The target is a thioesterase domain-containing protein from Helicobacter.

Target sequence: MAHITKKYDFIAEFFDIDSMGVMWHGNYVRYMEAARCRFLDEVGFSYLKMKEAGFALPVVKLDCKYIAPIEFNKRFCIEVELLEFECFFRLGYRFVDISGARLCQAHTSQVAILLESKETCLYLPSEFRESLSAFINHAK

Starting minibinder sequence: SEELQDEFERVWRKAKSLFSFAQDRFEKKGPTPEREAKMEALKAIFSEIEGTERQTRAALKAGNDNTARELLERLKELTDEFERVYR

Here is the predicted structure of the unmutated complex.
């Protein structure tokens, strides 16, 4: 069950499309990143702020289930679901069309790595976890 | 009580996250006798955590708050033990 879900609107661009007339499967990952960046901006803890705070948050696991194709100029929404933020930053991504029909379901898991030491953090940095908690509580 | 239920869910989420993280790290580092023994110990602790979680959830559902508080404290102790063994 998600702590919070946020929706972000997109439109498939010409260069997203493969020779079969549908979004190339790798571009889903680019859209996931775009949606994640919008989510983090709303939280107030962008990747730039992470760098300033001394850590990186690399993706260490990704899965994708392609349900229905996305064609050129199709409008779609990505519902970003915050699933976990203790040891992993875990997000779910639901790609849906304007009617709510499922297009793709995906997940990412990210861990925090300290930039100076290169050590992987057991827990996500406290400033980040607190920002996420505040964001969740404010939205309720 | 709602406060007790919320605390229980937070503790349980922490425990699940710790186990998931430990599994991921051990898979990436590959097996050694020491890592395999540690992972076996962590699995045993997590099995006790899972059993305690089920008992705590049942006590909360039945409205047995005193029992649930005692079980929740055990869940916290087991979670702390897990972290100590992992580190």
């Amino acid at each position: 069950m998600a702590h919070i879900t946020k929706k972000y609107d997109f439109i498939a661009e010409f260069f997203d499309i493969d020779s079969m007339g549908v979004m190339w499967h790798g571009n889903y990952v680019r859209y996931m990143e775009a949606a994640r960046c919008r989510f983090l901006d709303e939280v107030g803890f962008s990747y730039l702020k992470m760098k300033e705070a001394g850590f990186a948050l690399p993706v260490v696991k990704l899965d994708c289930k392609y349900i229905a194709p996305i064609e050129f100029n199709k409008r779609f929404c990505i519902e970003v679901e915050l699933l976990e933020f203790e040891c992993f930053f875990r997000l779910g991504y639901r790609f849906v069309d304007i009617s709510g029909a499922r297009l793709c379901q995906a997940h990412t898991s990210q861990v925090a790595i300290l930039l100076e030491s290169k050590e992987t953090c057991l827990y996500l940095p406290s400033e980040f976890r607190e920002s996420l908690s505040a964001f969740i509580n404010h939205a309720k | 009580s709602e406060e007790l239920q919320d605390e229980f869910e937070r503790v349980w989420r922490k425990a699940k996250s710790l186990f998931s993280f430990a599994q991921d790290r051990f898979e990436k580092k590959g097996p050694t006798p020491e890592r395999e023994a540690k992972m076996e110990a962590l699995k045993a602790i997590f099995s006790e955590i899972e059993g305690t979680e089920r008992q705590t959830r049942a006590a909360l559902k039945a409205g047995n708050d005193n029992t649930a508080r005692e079980l929740l404290e055990r869940l916290k102790e087991l979670t702390d033990e897990f972290e100590r063994v992992y580190r």

All structures and changes in binding described here are predictions, not measurements.

The first mutant changes Arg13 to Leu in binder helix 1; against the starting design, predicted binding is equivalent. Arginine rests against target His3, which leucine only grazes, so close packing here appears dispensable. The starting design remains the running best.

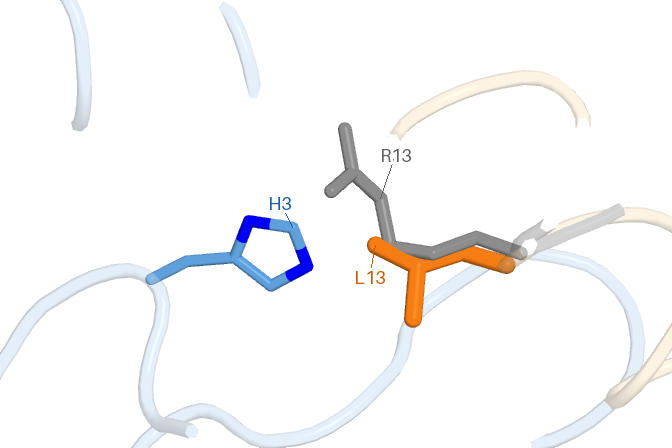
Arg13 to Leu beside target His3, with the old side chain gray, the new one orange and target residues blue. These views use one predicted model apiece and draw its polar contacts as dashes; the description keeps to bonds found in a majority of the models.

Here Arg13 to Lys, Lys14 to Arg and Glu83 to Arg are examined together. Predicted binding is greatly diminished, and the mutant cannot be placed reliably. In the running best, Lys14 (helix 1) and Glu83 (helix 3) both lie against target Tyr123, and Glu83 hydrogen-bonds to it. Reversing that residue's charge may be costly, but its effect is not isolated.

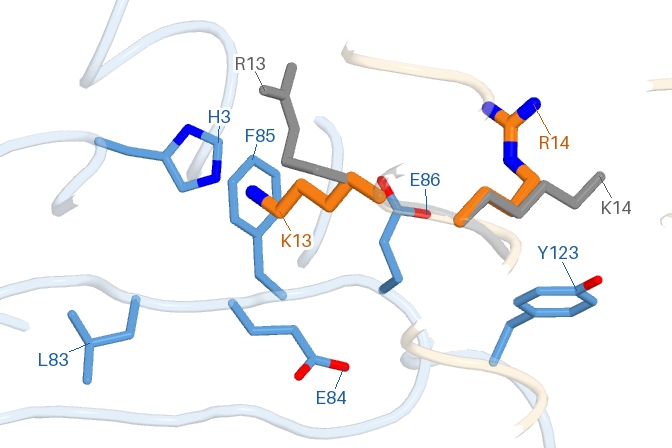
Arg13 to Lys and Lys14 to Arg, overlaid on the earlier pose near target His3, Glu86 and Tyr123.

Our model suggests that Leu18 to Tyr, Arg25 to Lys and Glu83 to Ala together strongly hinder recognition of the target. The binding geometry is uncertain. On helix 1, Leu18 normally nestles against target Cys87, Leu122 and Tyr123, while Arg25 meets target Thr120. Tyrosine could crowd the former site, and alanine cannot supply the Glu83 hydrogen bond.

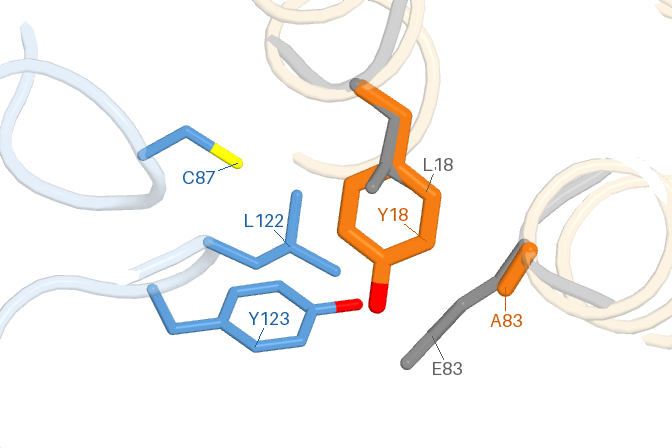
Leu18 to Tyr and Glu83 to Ala, overlaid on the earlier pose with target Cys87, Leu122 and Tyr123.

Ser20 to Trp with Arg87 to Tyr, versus the running best: predicted to be much worse, with no dependable pose. Ser20, on helix 1, hydrogen-bonds to target Arg90, whereas Arg87, at the binder's tail, only brushes target Leu122 and Tyr123. A bulky indole may be a poor substitute for the small polar serine.

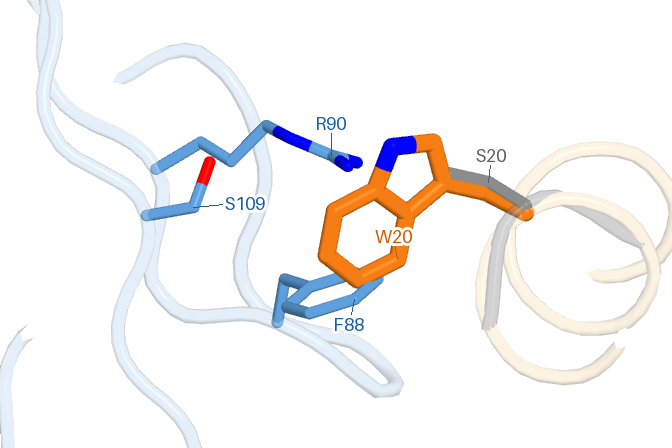
Ser20 to Trp, overlaid on the earlier pose with target Phe88, Arg90 and Ser109.

Leu18 to Phe and Phe21 to Asn are examined next. Predicted binding falls sharply, and the modelled placement is unreliable. Phe21, on helix 1, covers target Cys87, Phe88, Thr120 and Leu122. Asparagine offers little nonpolar surface to this patch, although the enlargement of Leu18 could equally be responsible.

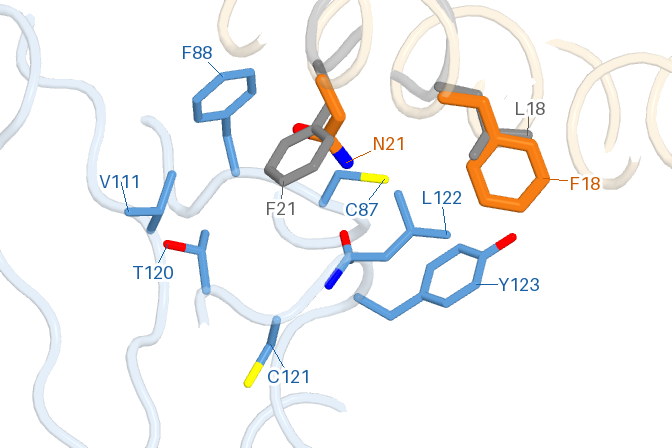
Leu18 to Phe and Phe21 to Asn, overlaid on the earlier pose near target Cys87, Phe88 and Leu122.

Our model suggests that Leu18 to Trp alone severely impairs recognition. No convincing complex emerges. The space bounded by target Cys87, Leu122 and Tyr123 probably accommodates leucine but not a large ring, so hydrophobicity by itself seems insufficient.

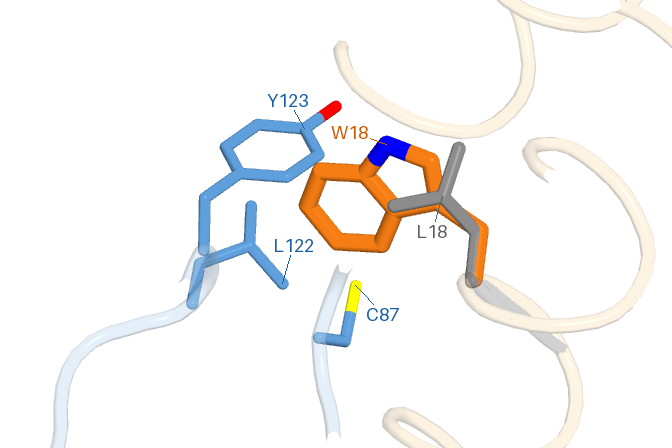
Leu18 to Trp, overlaid on the earlier pose with target Cys87, Leu122 and Tyr123.

Leu18 to Trp combined with Lys28 to Gln and Arg87 to Gln is predicted to be far worse than the running best, again with an uncertain pose. Lys28, on helix 1, has only a glancing contact with target Val60, and Arg87 is similarly peripheral. The tryptophan could account for the loss, and the glutamines do not rescue it.

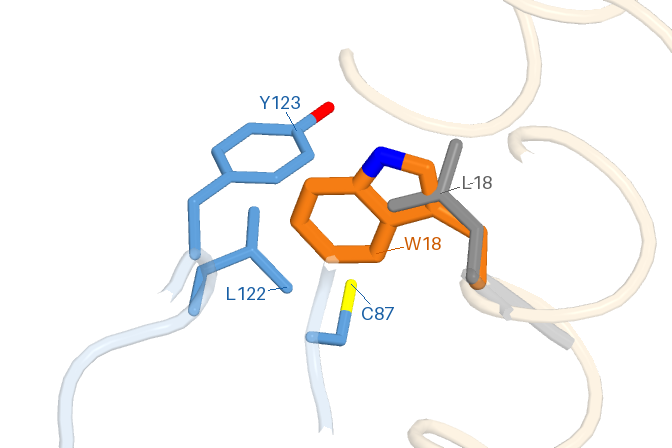
Leu18 to Trp, superposed on the earlier pose beside target Cys87, Leu122 and Tyr123.

Here Arg25 to Lys and Pro31 to Glu are examined. Predicted binding is diminished, and the mutant's placement is doubtful. Lysine keeps the charge but may not reproduce arginine's contact with target Thr120. Pro31 lies in a binder loop without a persistent target contact, so its replacement might act through backbone flexibility.

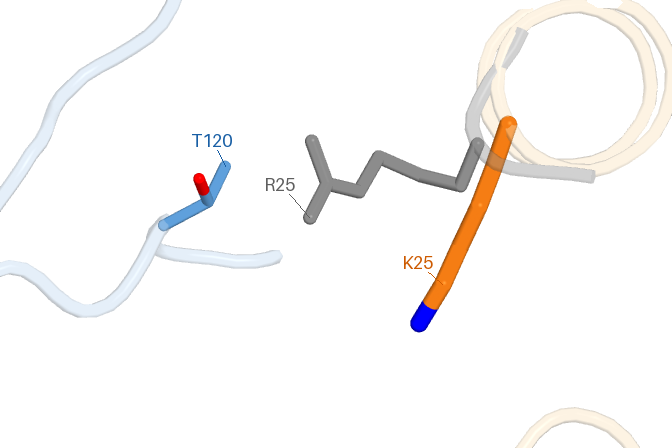
Arg25 to Lys beside target Thr120.

Our model suggests that Ser17 to Arg, Leu18 to Ile and Arg87 to Leu markedly weaken recognition, leaving the pose unresolved. Ser17, on helix 1, fits against target Glu86 and Cys87 and hydrogen-bonds to Glu84 and the Cys87 backbone. Arginine complements the nearby acids in charge but may be too long; isoleucine's different branching could also disturb packing.

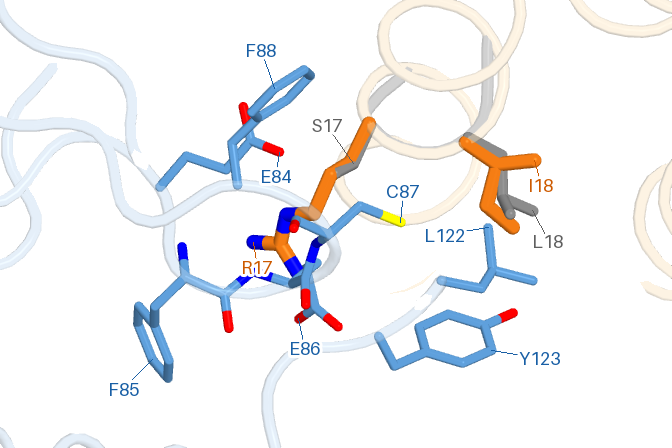
Ser17 to Arg and Leu18 to Ile, overlaid on the earlier pose near target Glu84, Glu86, Cys87 and Leu122.

Ser20 to Asp, versus the running best: predicted to be better. The hydrogen bond to target Arg90 becomes a salt bridge, and binder Phe21 gains contact with target Cys121. The charge pairing apparently outweighs any repulsion from nearby target Glu84. This mutant becomes the running best.

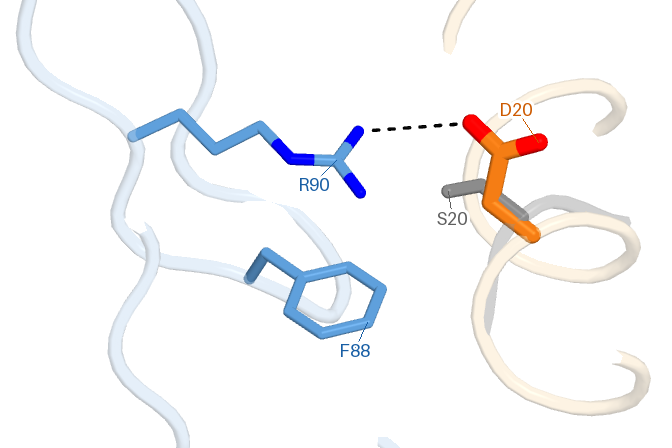
Ser20 to Asp with target Phe88 and Arg90.

Ser17 to Asn and Arg87 to Met are examined together. Predicted binding is greatly reduced. Asparagine touches target Glu84 and hydrogen-bonds to Glu86, but serine's bonds to Glu84 and the Cys87 backbone disappear. Although the methionine settles against target Leu122, binder Leu18 loses target Cys87 and binder Phe21 loses target Thr120. Even modest enlargement at position 17 may therefore unseat the helix, though this is not tested alone.

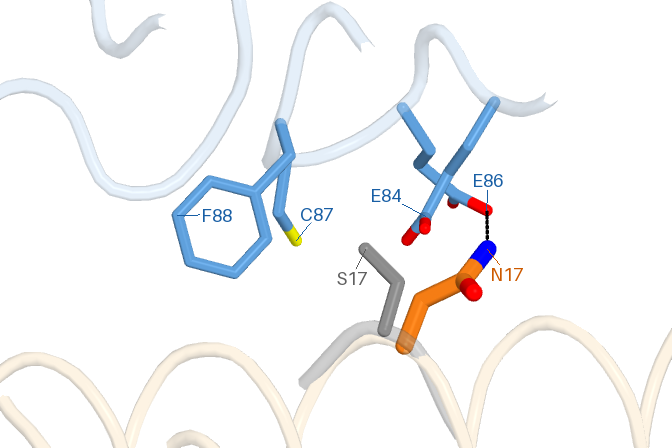
Ser17 to Asn with target Glu84, Glu86, Cys87 and Phe88.

Our model suggests that Arg13 to Gln with Arg87 to Gln hinders recognition. Gln13 makes no lasting contact with target His3, and Gln87 merely skims target Leu122. Either change could contribute to the decline.

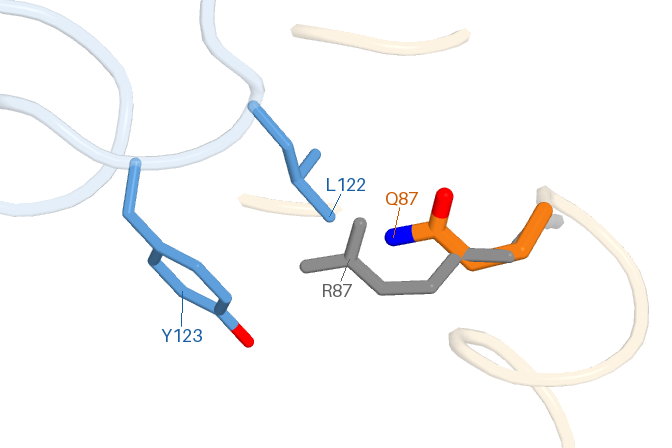
Arg87 to Gln near target Leu122 and Tyr123.

Leu18 to Phe with Tyr86 to Phe is predicted to be much worse than the running best, and yields no trustworthy pose. Tyr86, on helix 3, leans on target Leu122, and phenylalanine preserves its ring. Crowding at position 18 seems the likelier cause, given the result with tryptophan.

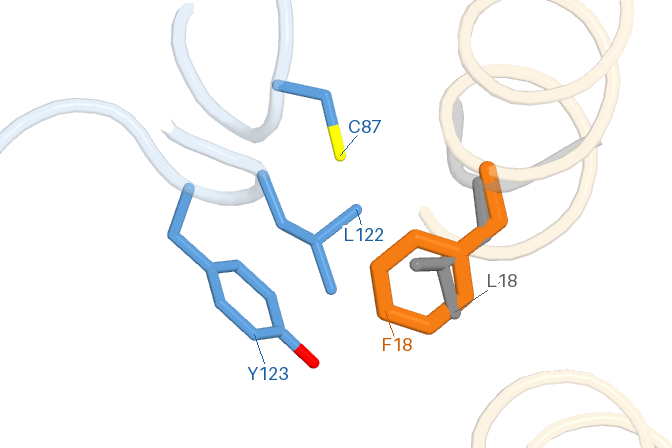
Leu18 to Phe with target Cys87, Leu122 and Tyr123.

Here Arg13 to Trp is examined. Predicted binding is strongly diminished. The indole leaves target His3 and only grazes target Leu83, while binder Ser17 loses its packing against target Glu86. Since leucine was tolerated, bulk or shape is a more plausible cause than lost charge.

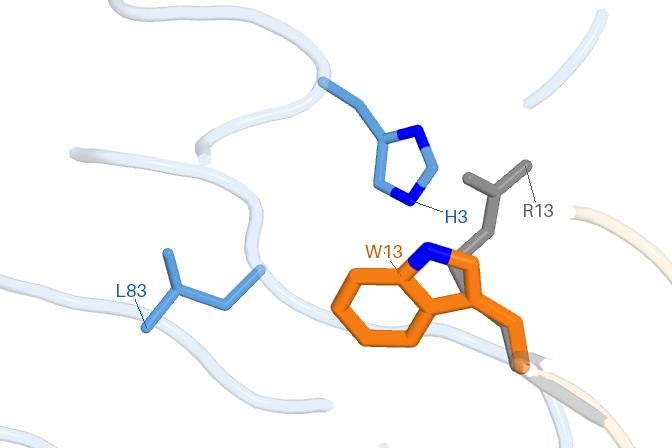
Arg13 to Trp with target His3 and Leu83.

Our model suggests that Tyr86 to Ser with Arg87 to Ala weakens recognition. Neither shortened side chain stays in touch with the target. Losing the ring that covers target Leu122 probably matters more than losing the arginine's marginal contacts.

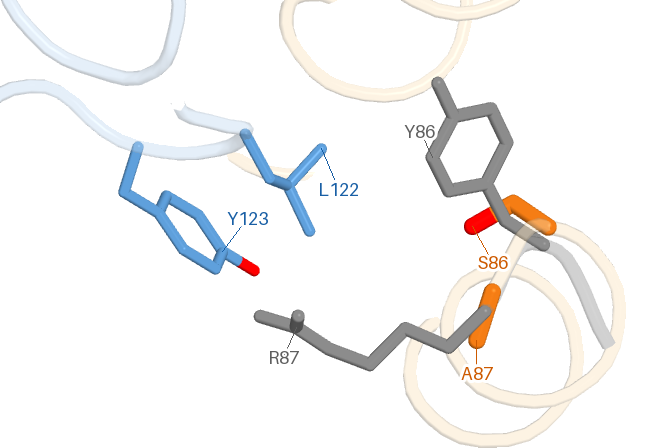
Tyr86 to Ser and Arg87 to Ala near target Leu122 and Tyr123.

Asp24 to Trp, Thr52 to Val and Asp65 to Phe, versus the running best: predicted to be better. On helix 1, aspartate touches only target Phe88, whereas tryptophan spreads across Val60, Phe88, Val111 and Thr120, a largely nonpolar surface suited to an indole. Positions 52 (helix 2) and 65 (helix 3) have no sustained target contact before or after. The new packing is a plausible explanation, but is not isolated, and all three mutations are carried forward.

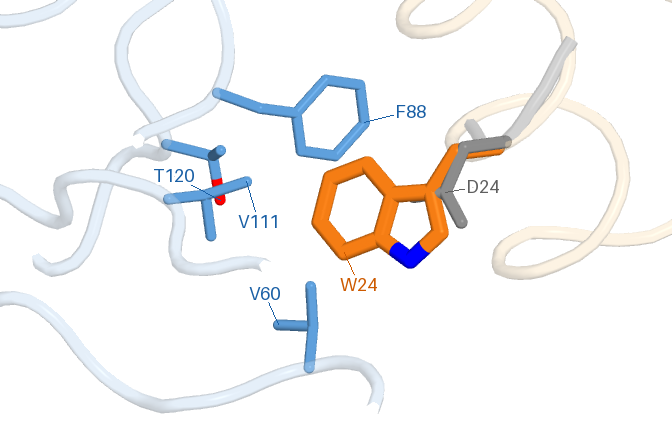
Asp24 to Trp with target Val60, Phe88, Val111 and Thr120.

Arg13 to His is examined next. Predicted binding is diminished. Histidine does not maintain the contact with target His3. Among the replacements with a defined pose, only leucine retains a trace of that contact, which may explain why it is tolerated.

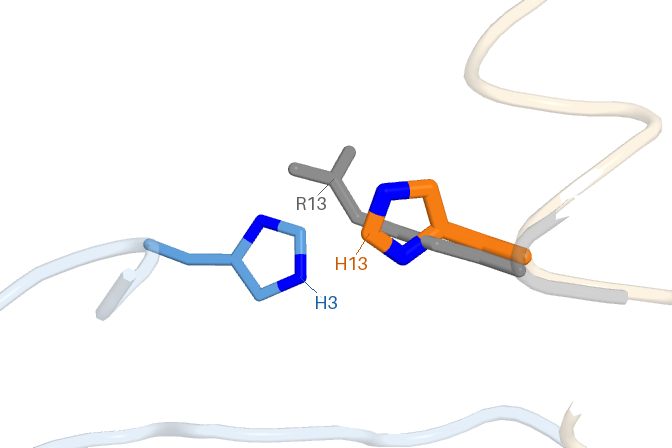
Arg13 to His near target His3.

Our model suggests that Lys28 to Leu with Ala44 to Gly enhances recognition. Neither position 28 on helix 1 nor position 44 on helix 2 consistently touches the target in the running best or the mutant, so the contacts do not explain the gain. Both mutations are retained.

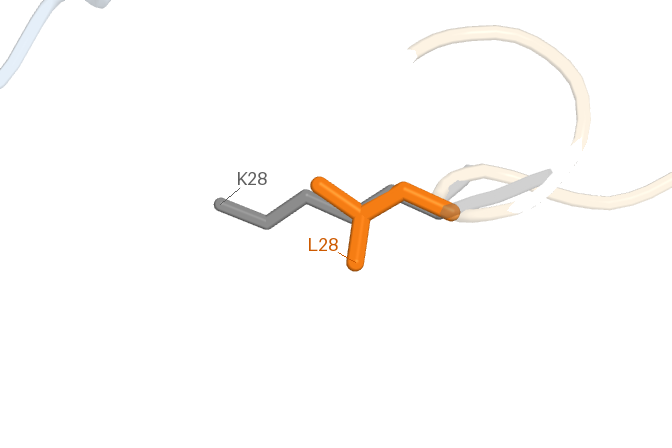
Lys28 to Leu, with no target residue close enough to be drawn.

This mutant is the best design overall, carrying Ser20 to Asp, Asp24 to Trp, Lys28 to Leu, Ala44 to Gly, Thr52 to Val and Asp65 to Phe. It is predicted to bind far better than the starting design, and its interface is modelled with confidence.

Final sequence: SEELQDEFERVWRKAKSLFDFAQWRFELKGPTPEREAKMEALKGIFSEIEGVERQTRAALKAGNFNTARELLERLKELTDEFERVYR

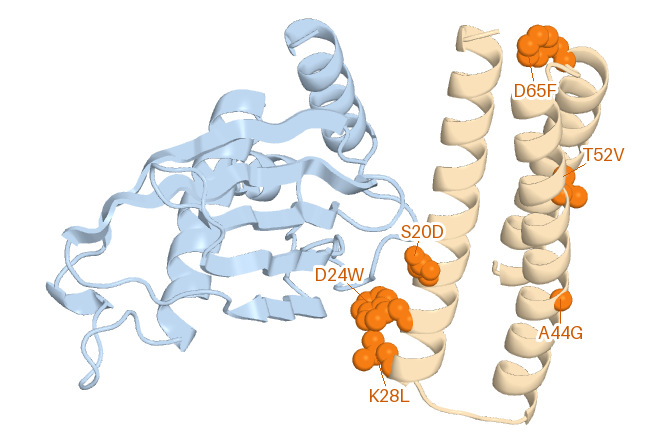
The final complex, with the target pale blue, the binder pale orange and side chains that differ from the start as orange spheres.

The predictions favor a binder whose first helix presents a closely fitted nonpolar face: Leu18 against target Cys87, Leu122 and Tyr123, Phe21 over target Cys87, Phe88 and Thr120 through Leu122, and a large aromatic at position 24 reaching target Val60 and Val111. Alongside this face, they favor a small serine at 17 bonded to target Glu84 and the Cys87 backbone, and an aspartate at 20 paired with target Arg90. At the edges, the preferred design keeps Arg13 against target His3, Lys14 and Glu83 against target Tyr123, Tyr86 on target Leu122, and Arg25, now hydrogen-bonded to target Thr120.

The clearest changes to avoid are tryptophan at binder position 13 or 18 and histidine at 13. On the weaker evidence of combined mutations, the predictions also disfavor other replacements of Leu18, larger residues at 17, a bulky ring at 20, a polar residue at 21, and loss of the acid at 83 or the ring at 86.